The starting design is a nanobody with a long, arginine-rich CDR3 loop, and it has no well-defined resting place on its target, a DUF7662 domain-containing protein from Sphingomonadales. All structures and binding effects here are model predictions, so experiments might tell a different story.

Target sequence: MQEDQAMSKYQMLTQFLDEHRDDKVCMSFVSISELVEGGLPDSAFKHRPWWANRKDGSGSQNLAWQSVGWETKDVNMELDEVTFVRVSDPSPAKSATGAALSIAEAKAGLAANFGVPEDAIEIHIRG

Starting nanobody: EVQLVESGGGLVQAGGSLRLFCAASGFTFKNGYMAWLRQAPGKRREWVADIFSPGLASYADSVKDRFTISRDNAKNTVSLQMNSLKPEDTAIYFCARRGRRRRRRDLSGGELYAYWGQGTQVTVSS

Predicted complex (target, then binder):
């Protein structure tokens, strides 16, 4: 799907932030552009709002960092730099529910949410 | 089979330089963190530097401006140039590959690394 392809262009940036050791990192736009398939668009270099965080669940490029618990903090358009900060633990909601979720538990939750029997749910894990 | 093999360790005088190499095989090298860690006798293993892609590297404060990590994805190698060496840099140096995260932070403070080399000894004499 086109949405999957759009998300894949930012996949390396998302992976970089998800795997980053520290809770803060300052990156040049050029360095970020090298992580993005096809490079950053001109809008990223020209318009501070391109780097904005969004809270309404909609978005495109912001999901590259917000989907893994990071947000932009300091955007310096004169130096072409942005600072990312980790603002949430990627597991806090799952920590509130305890240990790792089993396949049986996931099926039960999805079945309840969609109003179908548990045996109508199939879960596939890609490695 | 995934293998990481370090080389380039040895004895060097304080103020000297040494270059470590890590040869990797058995996995796709082109993305994801590769790292150097070190362990002095009787101490916990500590992170030294990592690199995600050419040009994107981070360093522990104790080695900033003295050590440089680099990678060559075509040759599946990572290197660590160590300049201005000090006796406290004496340790076994390990090359490591980070494992894939499943959207969860490892809060144990433990190892995020799936694969390790056997290590190479660096000894800095005064």
């Amino acid at each position: 799907m086109q949405e999957d392809q759009a998300m894949s262009k930012y996949q390396m940036l998302t992976q970089f932030l998800d795997e980053h050791r520290d809770d803060k990192v300052c990156m040049s736009f050029v360095s970020i552009s090298e992580l993005v398939e096809g490079g950053l668009p001109d809008s990223a270099f020209k318009h501070r709002p391109w780097w904005a965080n969004r809270k309404d669940g909609s978005g495109s490029q912001n999901l590259a960092w917000q989907s893994v618990g990071w947000e932009t903090k300091d955007v310096n358009m004169e130096l072409d730099e942005v600072t990312f900060v980790r603002v949430s633990d990627p597991s806090p909601a799952k920590s509130a529910t305890g240990a790792a979720l089993s396949i049986a538990e996931a099926k039960a939750g999805l079945a309840a949410n969609f109003g179908v029997p548990e045996d109508a749910i199939e879960i596939h894990i890609r490695g | 089979e995934v293998q990481l093999v370090e080389s380039g360790g040895g004895l060097v005088q304080a103020g000297g330089s040494l270059r470590l190499f890590c040869a990797a095989s058995g996995f796709t090298f082109k993305n994801g963190y590769m790292a150097w860690l070190r362990q002095a006798p009787g101490k916990r293993r500590e992170w030294v530097a990592d690199i995600f892609s050419p040009g994107l590297a981070s360093y522990a404060d104790s080695v900033k401006d003295r050590f440089t990590i680099s990678r060559d994805n075509a040759k599946n190698t990572v290197s660590l140039q160590m300049n201005s060496l000090k006796p406290e840099d004496t340790a076994i140096y390990f090359c490591a590959r980070r494992g894939r995260r499943r959207r969860r932070r490892d809060l144990s403070g433990g190892e995020l690394y799936a694969y390790w080399g056997q290590g190479t000894q660096v000894t800095v004499s005064s």

Residues are numbered sequentially along each chain, not by an antibody scheme. Every mutation is in the binder, and each candidate is built from and compared with the parent, the best design so far.

## Candidate 1: positions 100 and 104

What does Arg100→Leu + Arg104→Phe do in CDR3?

Result: Predicted binding is about the same, and the parent stays. Trading two positive charges for hydrophobic side chains leaves the nanobody without a reliable placement, so there are no contacts to interpret.

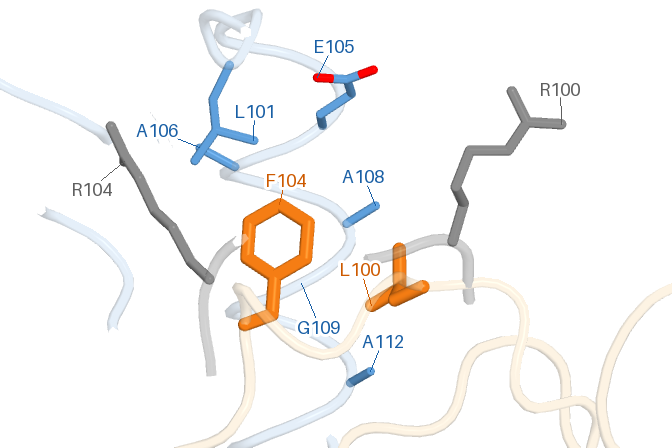
Arg100→Leu + Arg104→Phe near target Leu101, Glu105 and Ala108, with old side chains gray, new ones orange and target residues blue. In every panel, a dashed line is a polar contact in that particular model; a bond that most other predictions lack is treated as absent in the text.

## Candidate 2: position 104

How does Arg104→Asn fare on its own?

Result: Predicted binding hardly moves, and the mutation is dropped. The shorter, neutral asparagine finds no consistent partner on the target.

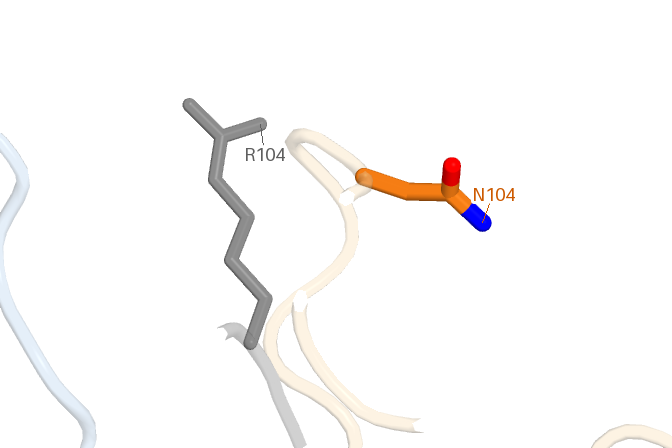
Arg104→Asn, with no target residue close enough to draw.

## Candidate 3: position 101

Does Arg101→Lys, also in CDR3, make a difference?

Result: This is about as good a predicted binder as the parent, which stays. Lysine keeps the positive charge with fewer hydrogen-bond donors, and it makes no lasting contact with the target.

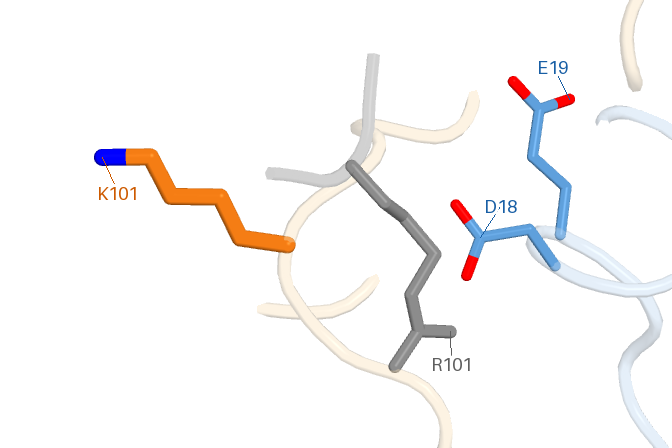
Arg101→Lys, shown with target Asp18 and Glu19.

## Candidate 4: position 33

What happens with Tyr33→Phe in CDR1?

Result: Predicted binding is stronger, and this candidate becomes the parent. The nanobody now takes up a defined position. Its Phe33 lies against target Phe16, Glu19 and His20, at the end of a helix, and its backbone hydrogen-bonds to that glutamate.

Phenylalanine is tyrosine without the hydroxyl. A plausible reading is that the ring suits this patch, while the hydroxyl would crowd it or be buried without a partner.

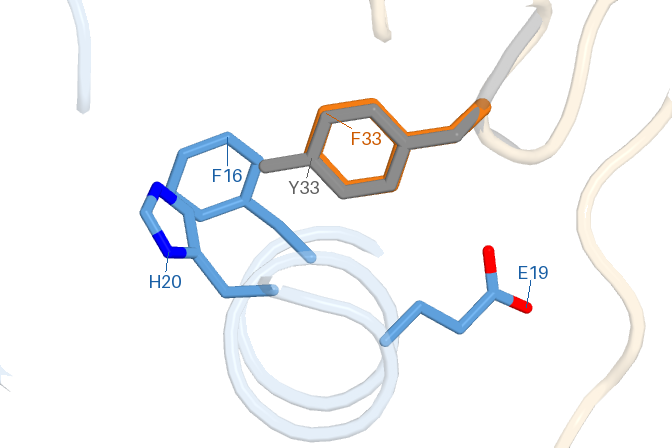
Tyr33→Phe beside target Phe16, Glu19 and His20.

## Candidate 5: position 103

What follows when Arg103→Gly removes a CDR3 side chain?

Result: The candidate is a better predicted binder, so Gly103 is carried forward with Phe33. The arginine has no regular partner, and the glycine only grazes target Asp18 and Asp89.

The larger changes lie elsewhere as the nanobody shifts. Binder Arg100 settles against target Asp18 and Glu19, and binder Arg101 forms a backbone-to-backbone hydrogen bond with that aspartate. Binder Glu111 gives up its packing and salt bridge with target Arg21. Glycine's flexibility may let the loop bring these neighboring residues onto the helix.

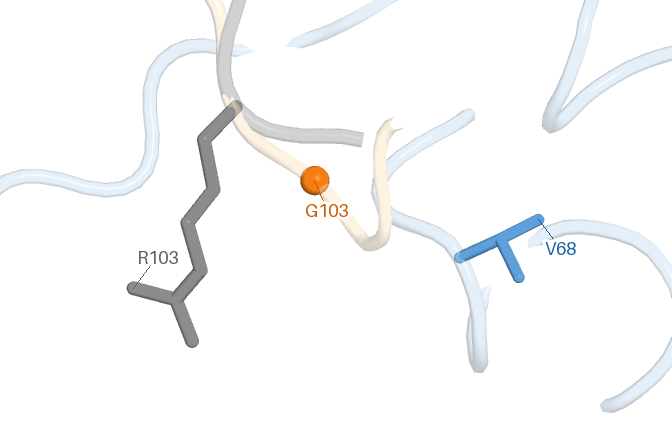
Arg103→Gly, shown with target Val68.

## Candidate 6: position 105

How does CDR3 respond to Arg105→Trp?

Result: Predicted binding is weaker, and the parent stays. The arginine rests on target Ser88, whereas tryptophan finds no stable contact. The nanobody moves, separating its Arg100 from target Glu19 and breaking backbone hydrogen bonds from its Arg101 and Arg102 to target Asp18. A bulky, uncharged ring probably suits this polar target loop less well than a flexible, positive chain.

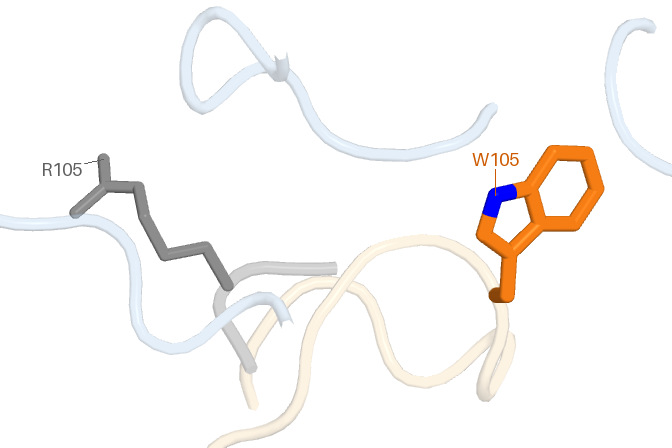
Arg105→Trp, with no target residue within drawing range.

## Candidate 7: positions 50 and 53

What is the effect of Asp50→Glu + Ser53→Arg in CDR2?

Result: The pair makes a poorer predicted binder and is not kept. In the parent, binder Asp50 and Ser53 only skim target Arg21 and Leu35, respectively. The longer Glu50 presses against target Arg21, and Arg53 hydrogen-bonds to the backbone of target Glu34.

As the nanobody shifts, its Glu111 regains the salt bridge to target Arg21, but its Arg98 stops packing against target Glu19. That displacement may outweigh the new contacts, though neither mutation can be singled out.

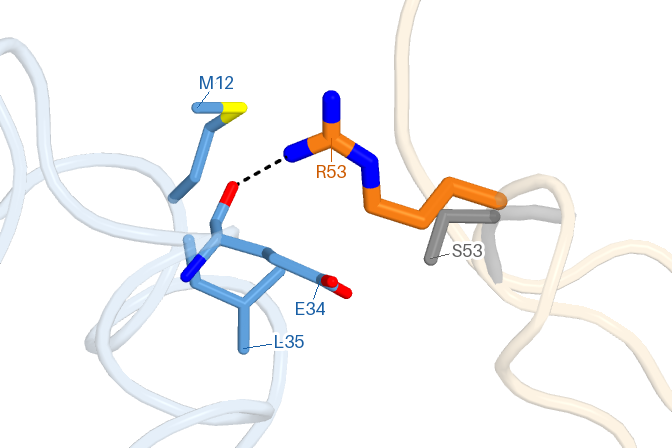
Ser53→Arg near target Met12, Glu34 and Leu35.

## Candidate 8: position 98

What does the CDR3 charge reversal Arg98→Glu bring?

Result: Predicted binding is far weaker, so the arginine stays. In the parent it lies against target Glu19 and Arg21 and hydrogen-bonds to the glutamate's backbone. With Glu98, the nanobody has no dependable placement.

The reversal removes a positive charge close to target Arg21, which might seem helpful. But a glutamate side chain cannot donate that hydrogen bond and would probably repel target Glu19.

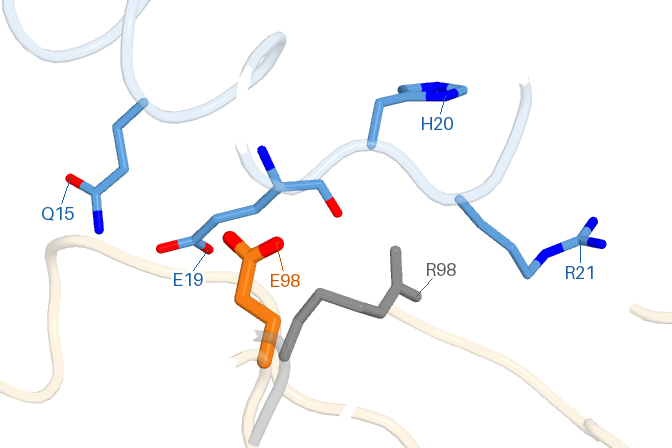
Arg98→Glu among target Gln15, Glu19, His20 and Arg21.

## Candidate 9: positions 101 and 113

Where does Arg101→Ser + Tyr113→Phe, both in CDR3, lead?

Result: Predicted binding weakens, and the parent is retained. Binder Arg101 hydrogen-bonds to target Asp18 through its backbone, bonds to the backbones of target His20 and Arg21, and rests against target Arg86 despite their like charges. Serine keeps the backbone-to-backbone link and hydrogen-bonds to target Arg86, but loses the bonds to His20 and Arg21.

Binder Phe113 lacks the tyrosine's faint contact with target Arg21. The nanobody also shifts, costing its Arg98 the packing against target Glu19 and its Arg102 the bond to target Asp18. Serine's short reach could explain the outcome, but the two mutations are not tested separately.

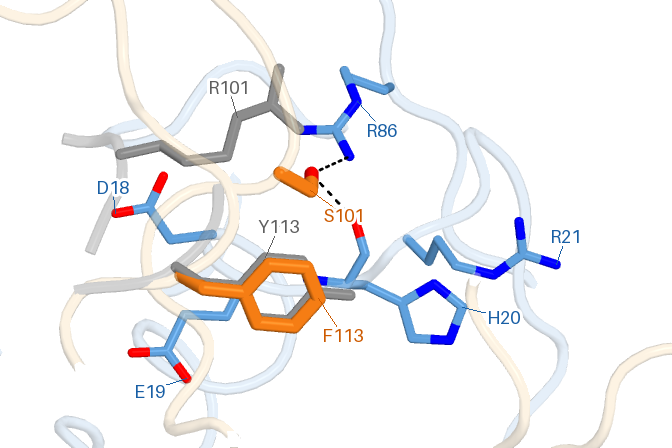
Arg101→Ser + Tyr113→Phe with target Asp18, Glu19, His20, Arg21 and Arg86.

## Candidate 10: positions 33 and 101

How does Phe33→Ala + Arg101→Leu compare with the parent?

Result: It is a much poorer predicted binder and is set aside. The nanobody no longer has a clear position on the target. Alanine lacks the ring that covers target Phe16, Glu19 and His20, while leucine's side chain cannot hydrogen-bond to the backbones of target His20 and Arg21. Either loss, or both, could be responsible.

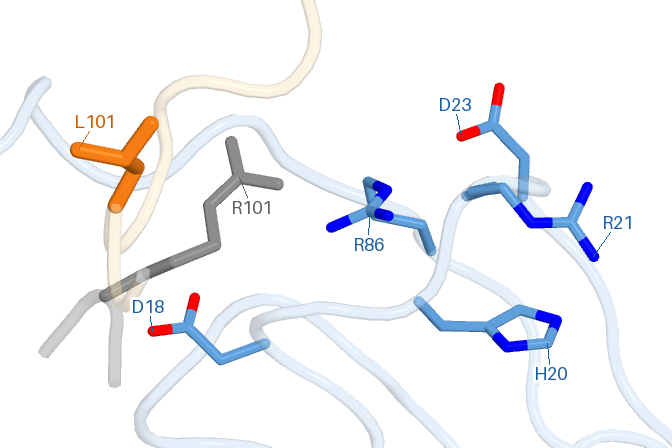
Arg101→Leu near target Asp18, His20, Arg21, Asp23 and Arg86.

## Candidate 11: position 97

What about Arg97→Tyr, at the base of CDR3?

Result: Predicted binding is much weaker, and Arg97 is kept. The arginine forms a salt bridge with target Glu19, while tyrosine holds no steady contact. The nanobody shifts, so its Phe33 loses the backbone bond to target Glu19 and its Arg100 leaves target Asp18 and Glu19. The arginine may help position both loops, through its charge or its shape.

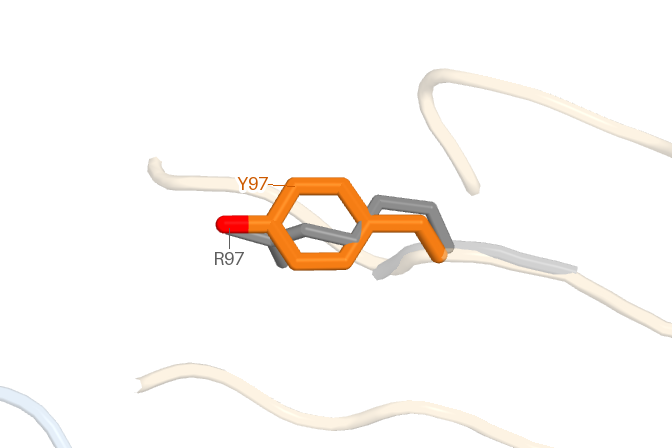
Arg97→Tyr, with no target residue near enough to show.

## Candidate 12: position 105

Does Arg105→Lys change the picture?

Result: Predicted binding is essentially unchanged, so the parent stays. Where arginine leans on target Ser88, lysine lies against target Asp23, Arg86 and Asp89 and hydrogen-bonds to the backbone of Arg86. Taken with the tryptophan result, this suggests that either flexible, positive side chain suits these aspartate-bearing loops.

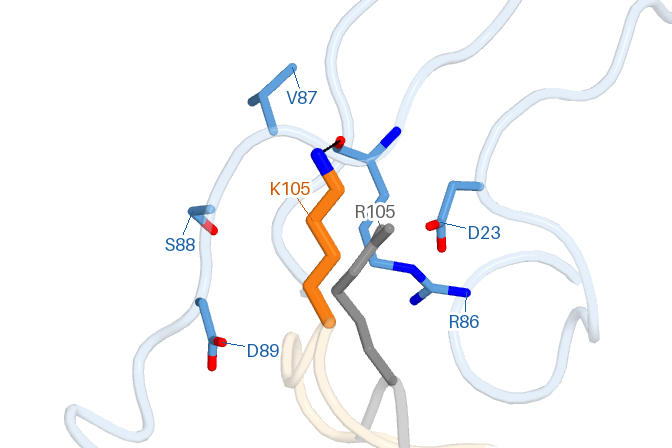
Arg105→Lys beside target Asp23, Arg86, Val87, Ser88 and Asp89.

## Candidate 13: position 50

What comes of Asp50→Ser in CDR2?

Result: This is a far poorer predicted binder, and the mutation is discarded. The aspartate only brushes target Arg21, yet with serine the nanobody loses its defined placement. So light a contact does not explain so large an effect. The negative charge might attract that arginine from a distance or support the binder's own loops.

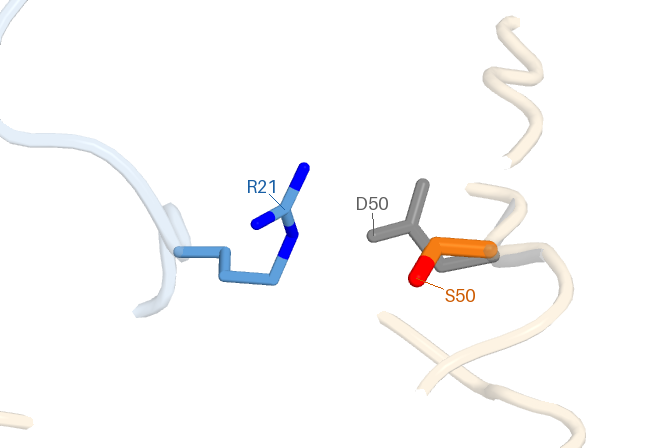
Asp50→Ser, shown with target Arg21.

## Candidate 14: positions 32 and 100

How does Gly32→Leu + Arg100→Gln, spanning CDR1 and CDR3, turn out?

Result: The pair leaves predicted binding far weaker, and the parent stands. Binder position 32 makes only glancing contact with target Gln15 and Glu19 either way. Binder Arg100 lies along target Gln15, Asp18 and Glu19, but glutamine keeps only Asp18 and adds a backbone hydrogen bond to target Asn113.

In the shifted complex, binder Val2 meets target Val116 and Ala120, binder Arg97 meets target Phe114, and binder Arg98 loses its packing against target Glu19. Removing a positive charge beside the acidic helix is a plausible cause, but leucine could also distort CDR1.

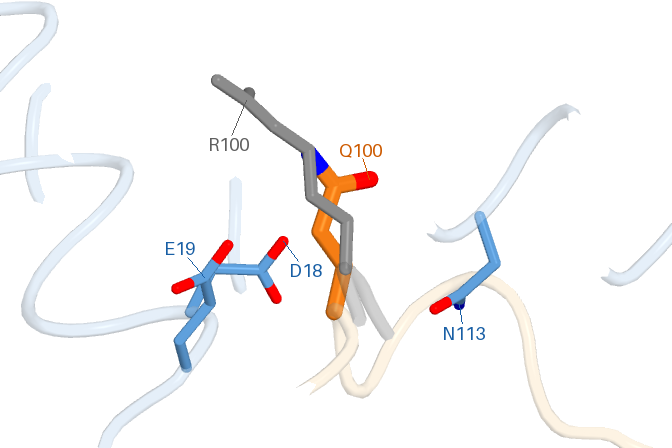
Arg100→Gln with target Asp18, Glu19 and Asn113.

## Candidate 15: position 33

What does Phe33→Pro do to predicted binding?

Result: Predicted binding becomes much weaker, so Phe33 remains. No convincing arrangement of the complex emerges. Proline has neither an aromatic ring to lay against target Phe16 and His20 nor a backbone NH to offer target Glu19, and both losses probably matter.

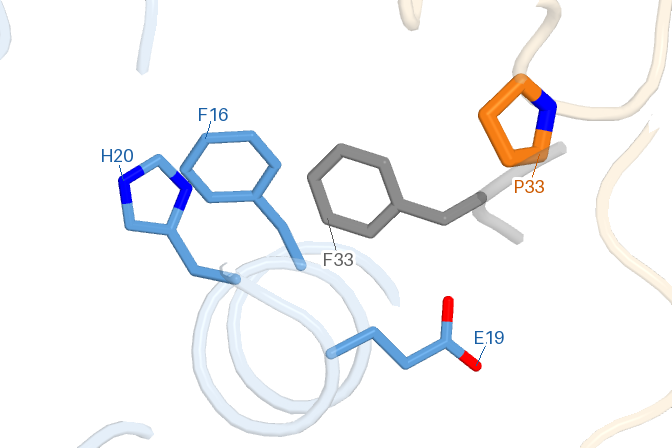
Phe33→Pro beside target Phe16, Glu19 and His20.

## Candidate 16: position 99

What happens when Gly99→Asn adds a side chain to CDR3?

Result: Predicted binding stays about level, and the parent is unchanged. Both residues sit at the fringe of target Asp18 and Glu19, which suggests there is room for a side chain but little for it to grip.

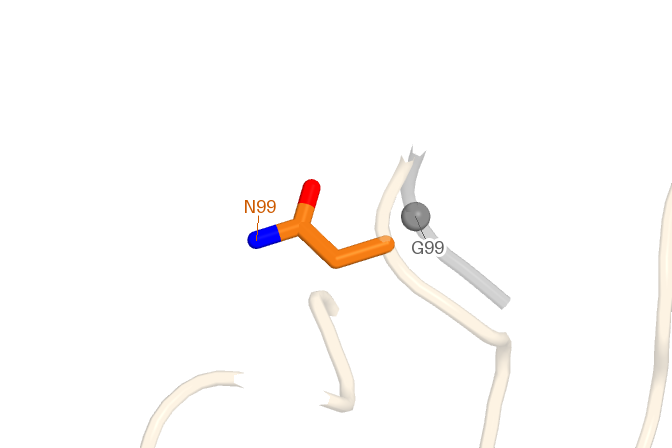
Gly99→Asn, with no target residue close enough to appear.

## Candidate 17: positions 99 and 109

How does Gly99→Arg + Gly109→Glu play out in CDR3?

Result: Predicted binding is stronger, and both mutations pass into the new parent. Binder Arg99, like the glycine, only skims target Asp18 and Glu19. Binder Glu109 forms a salt bridge with target Arg21, where glycine has no consistent contact.

Target Asp18 also gains packing from binder Arg101 and a hydrogen bond from the backbone of binder Gly103, while binder Arg97 loses its salt bridge to target Glu19. The new charge pair is a tempting explanation, but neither mutation is tested alone.

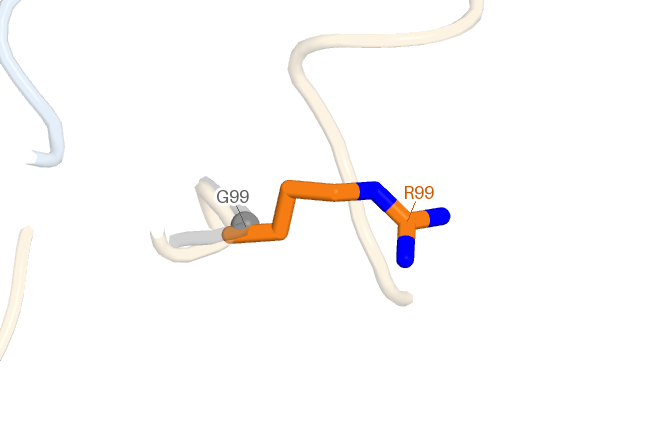
Gly99→Arg, with no target residue in drawing range.

## Candidate 18: position 101

What follows from the charge reversal Arg101→Asp?

Result: The candidate is a far poorer predicted binder, and the parent stays. The arginine engages target Asp18, His20, Arg21 and Arg86, whereas aspartate holds on to none of them. The nanobody shifts, and its Arg100 loses target Gln15 and Asp18, including a salt bridge to the latter.

New contacts from binder Arg98 to the backbone of target His20, and from binder Arg102 to target Asp18, do not compensate. Aspartate probably fails because it is short, cannot donate side-chain hydrogen bonds and brings negative charge near target Asp18.

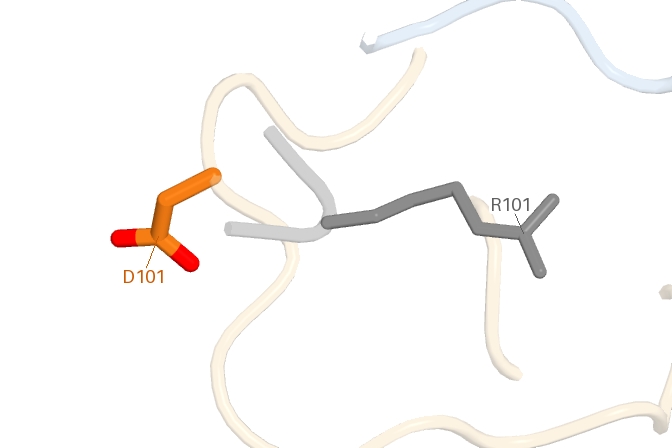
Arg101→Asp, with no target residue near enough to include.

## The best design

Candidate 17 is the best overall, and a far better predicted binder than the start. It carries Tyr33→Phe + Gly99→Arg + Arg103→Gly + Gly109→Glu, and its modelled interface is well defined.

Final sequence: EVQLVESGGGLVQAGGSLRLFCAASGFTFKNGFMAWLRQAPGKRREWVADIFSPGLASYADSVKDRFTISRDNAKNTVSLQMNSLKPEDTAIYFCARRRRRRGRRDLSEGELYAYWGQGTQVTVSS

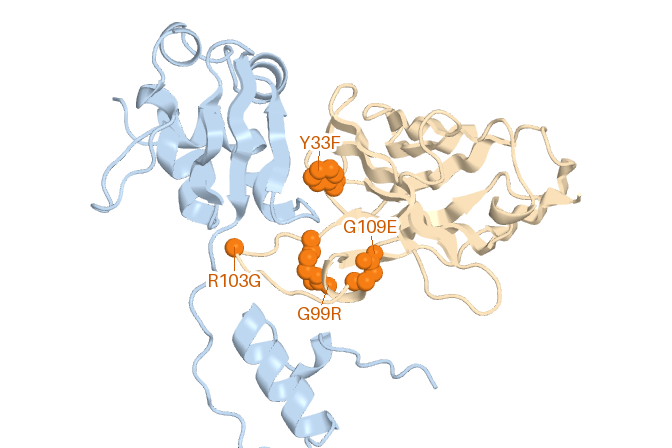
The whole final complex, with the target pale blue, the binder pale orange and side chains that differ from the start as orange spheres.

## What this target wants

The predictions favor hydrophobic side chains around target Phe16. Binder Phe33 does better here than tyrosine or proline. Alongside it, binder Phe52 and Leu56, neither of them varied, cover a patch that includes target Met12, Phe16, Met27 and Leu35.

Around target Asp18 and Glu19, they favor long, positive hydrogen-bond donors: binder Arg98, Arg101 and, on less direct evidence, Arg100. Glycine is preferred to arginine at binder position 103, and the backbone from 101 to 103 bonds to target Asp18. Binder position 105 accepts arginine or lysine near target Asp23. Target Arg21 rests against framework Trp47 and pairs with an acidic side chain, binder Glu109.

The changes to avoid are negative charges at binder positions 98 and 101, tryptophan at 105 and loss of the aromatic ring at 33. The predictions also favor keeping binder Asp50 and Arg97, even though neither is a main contact in the final interface.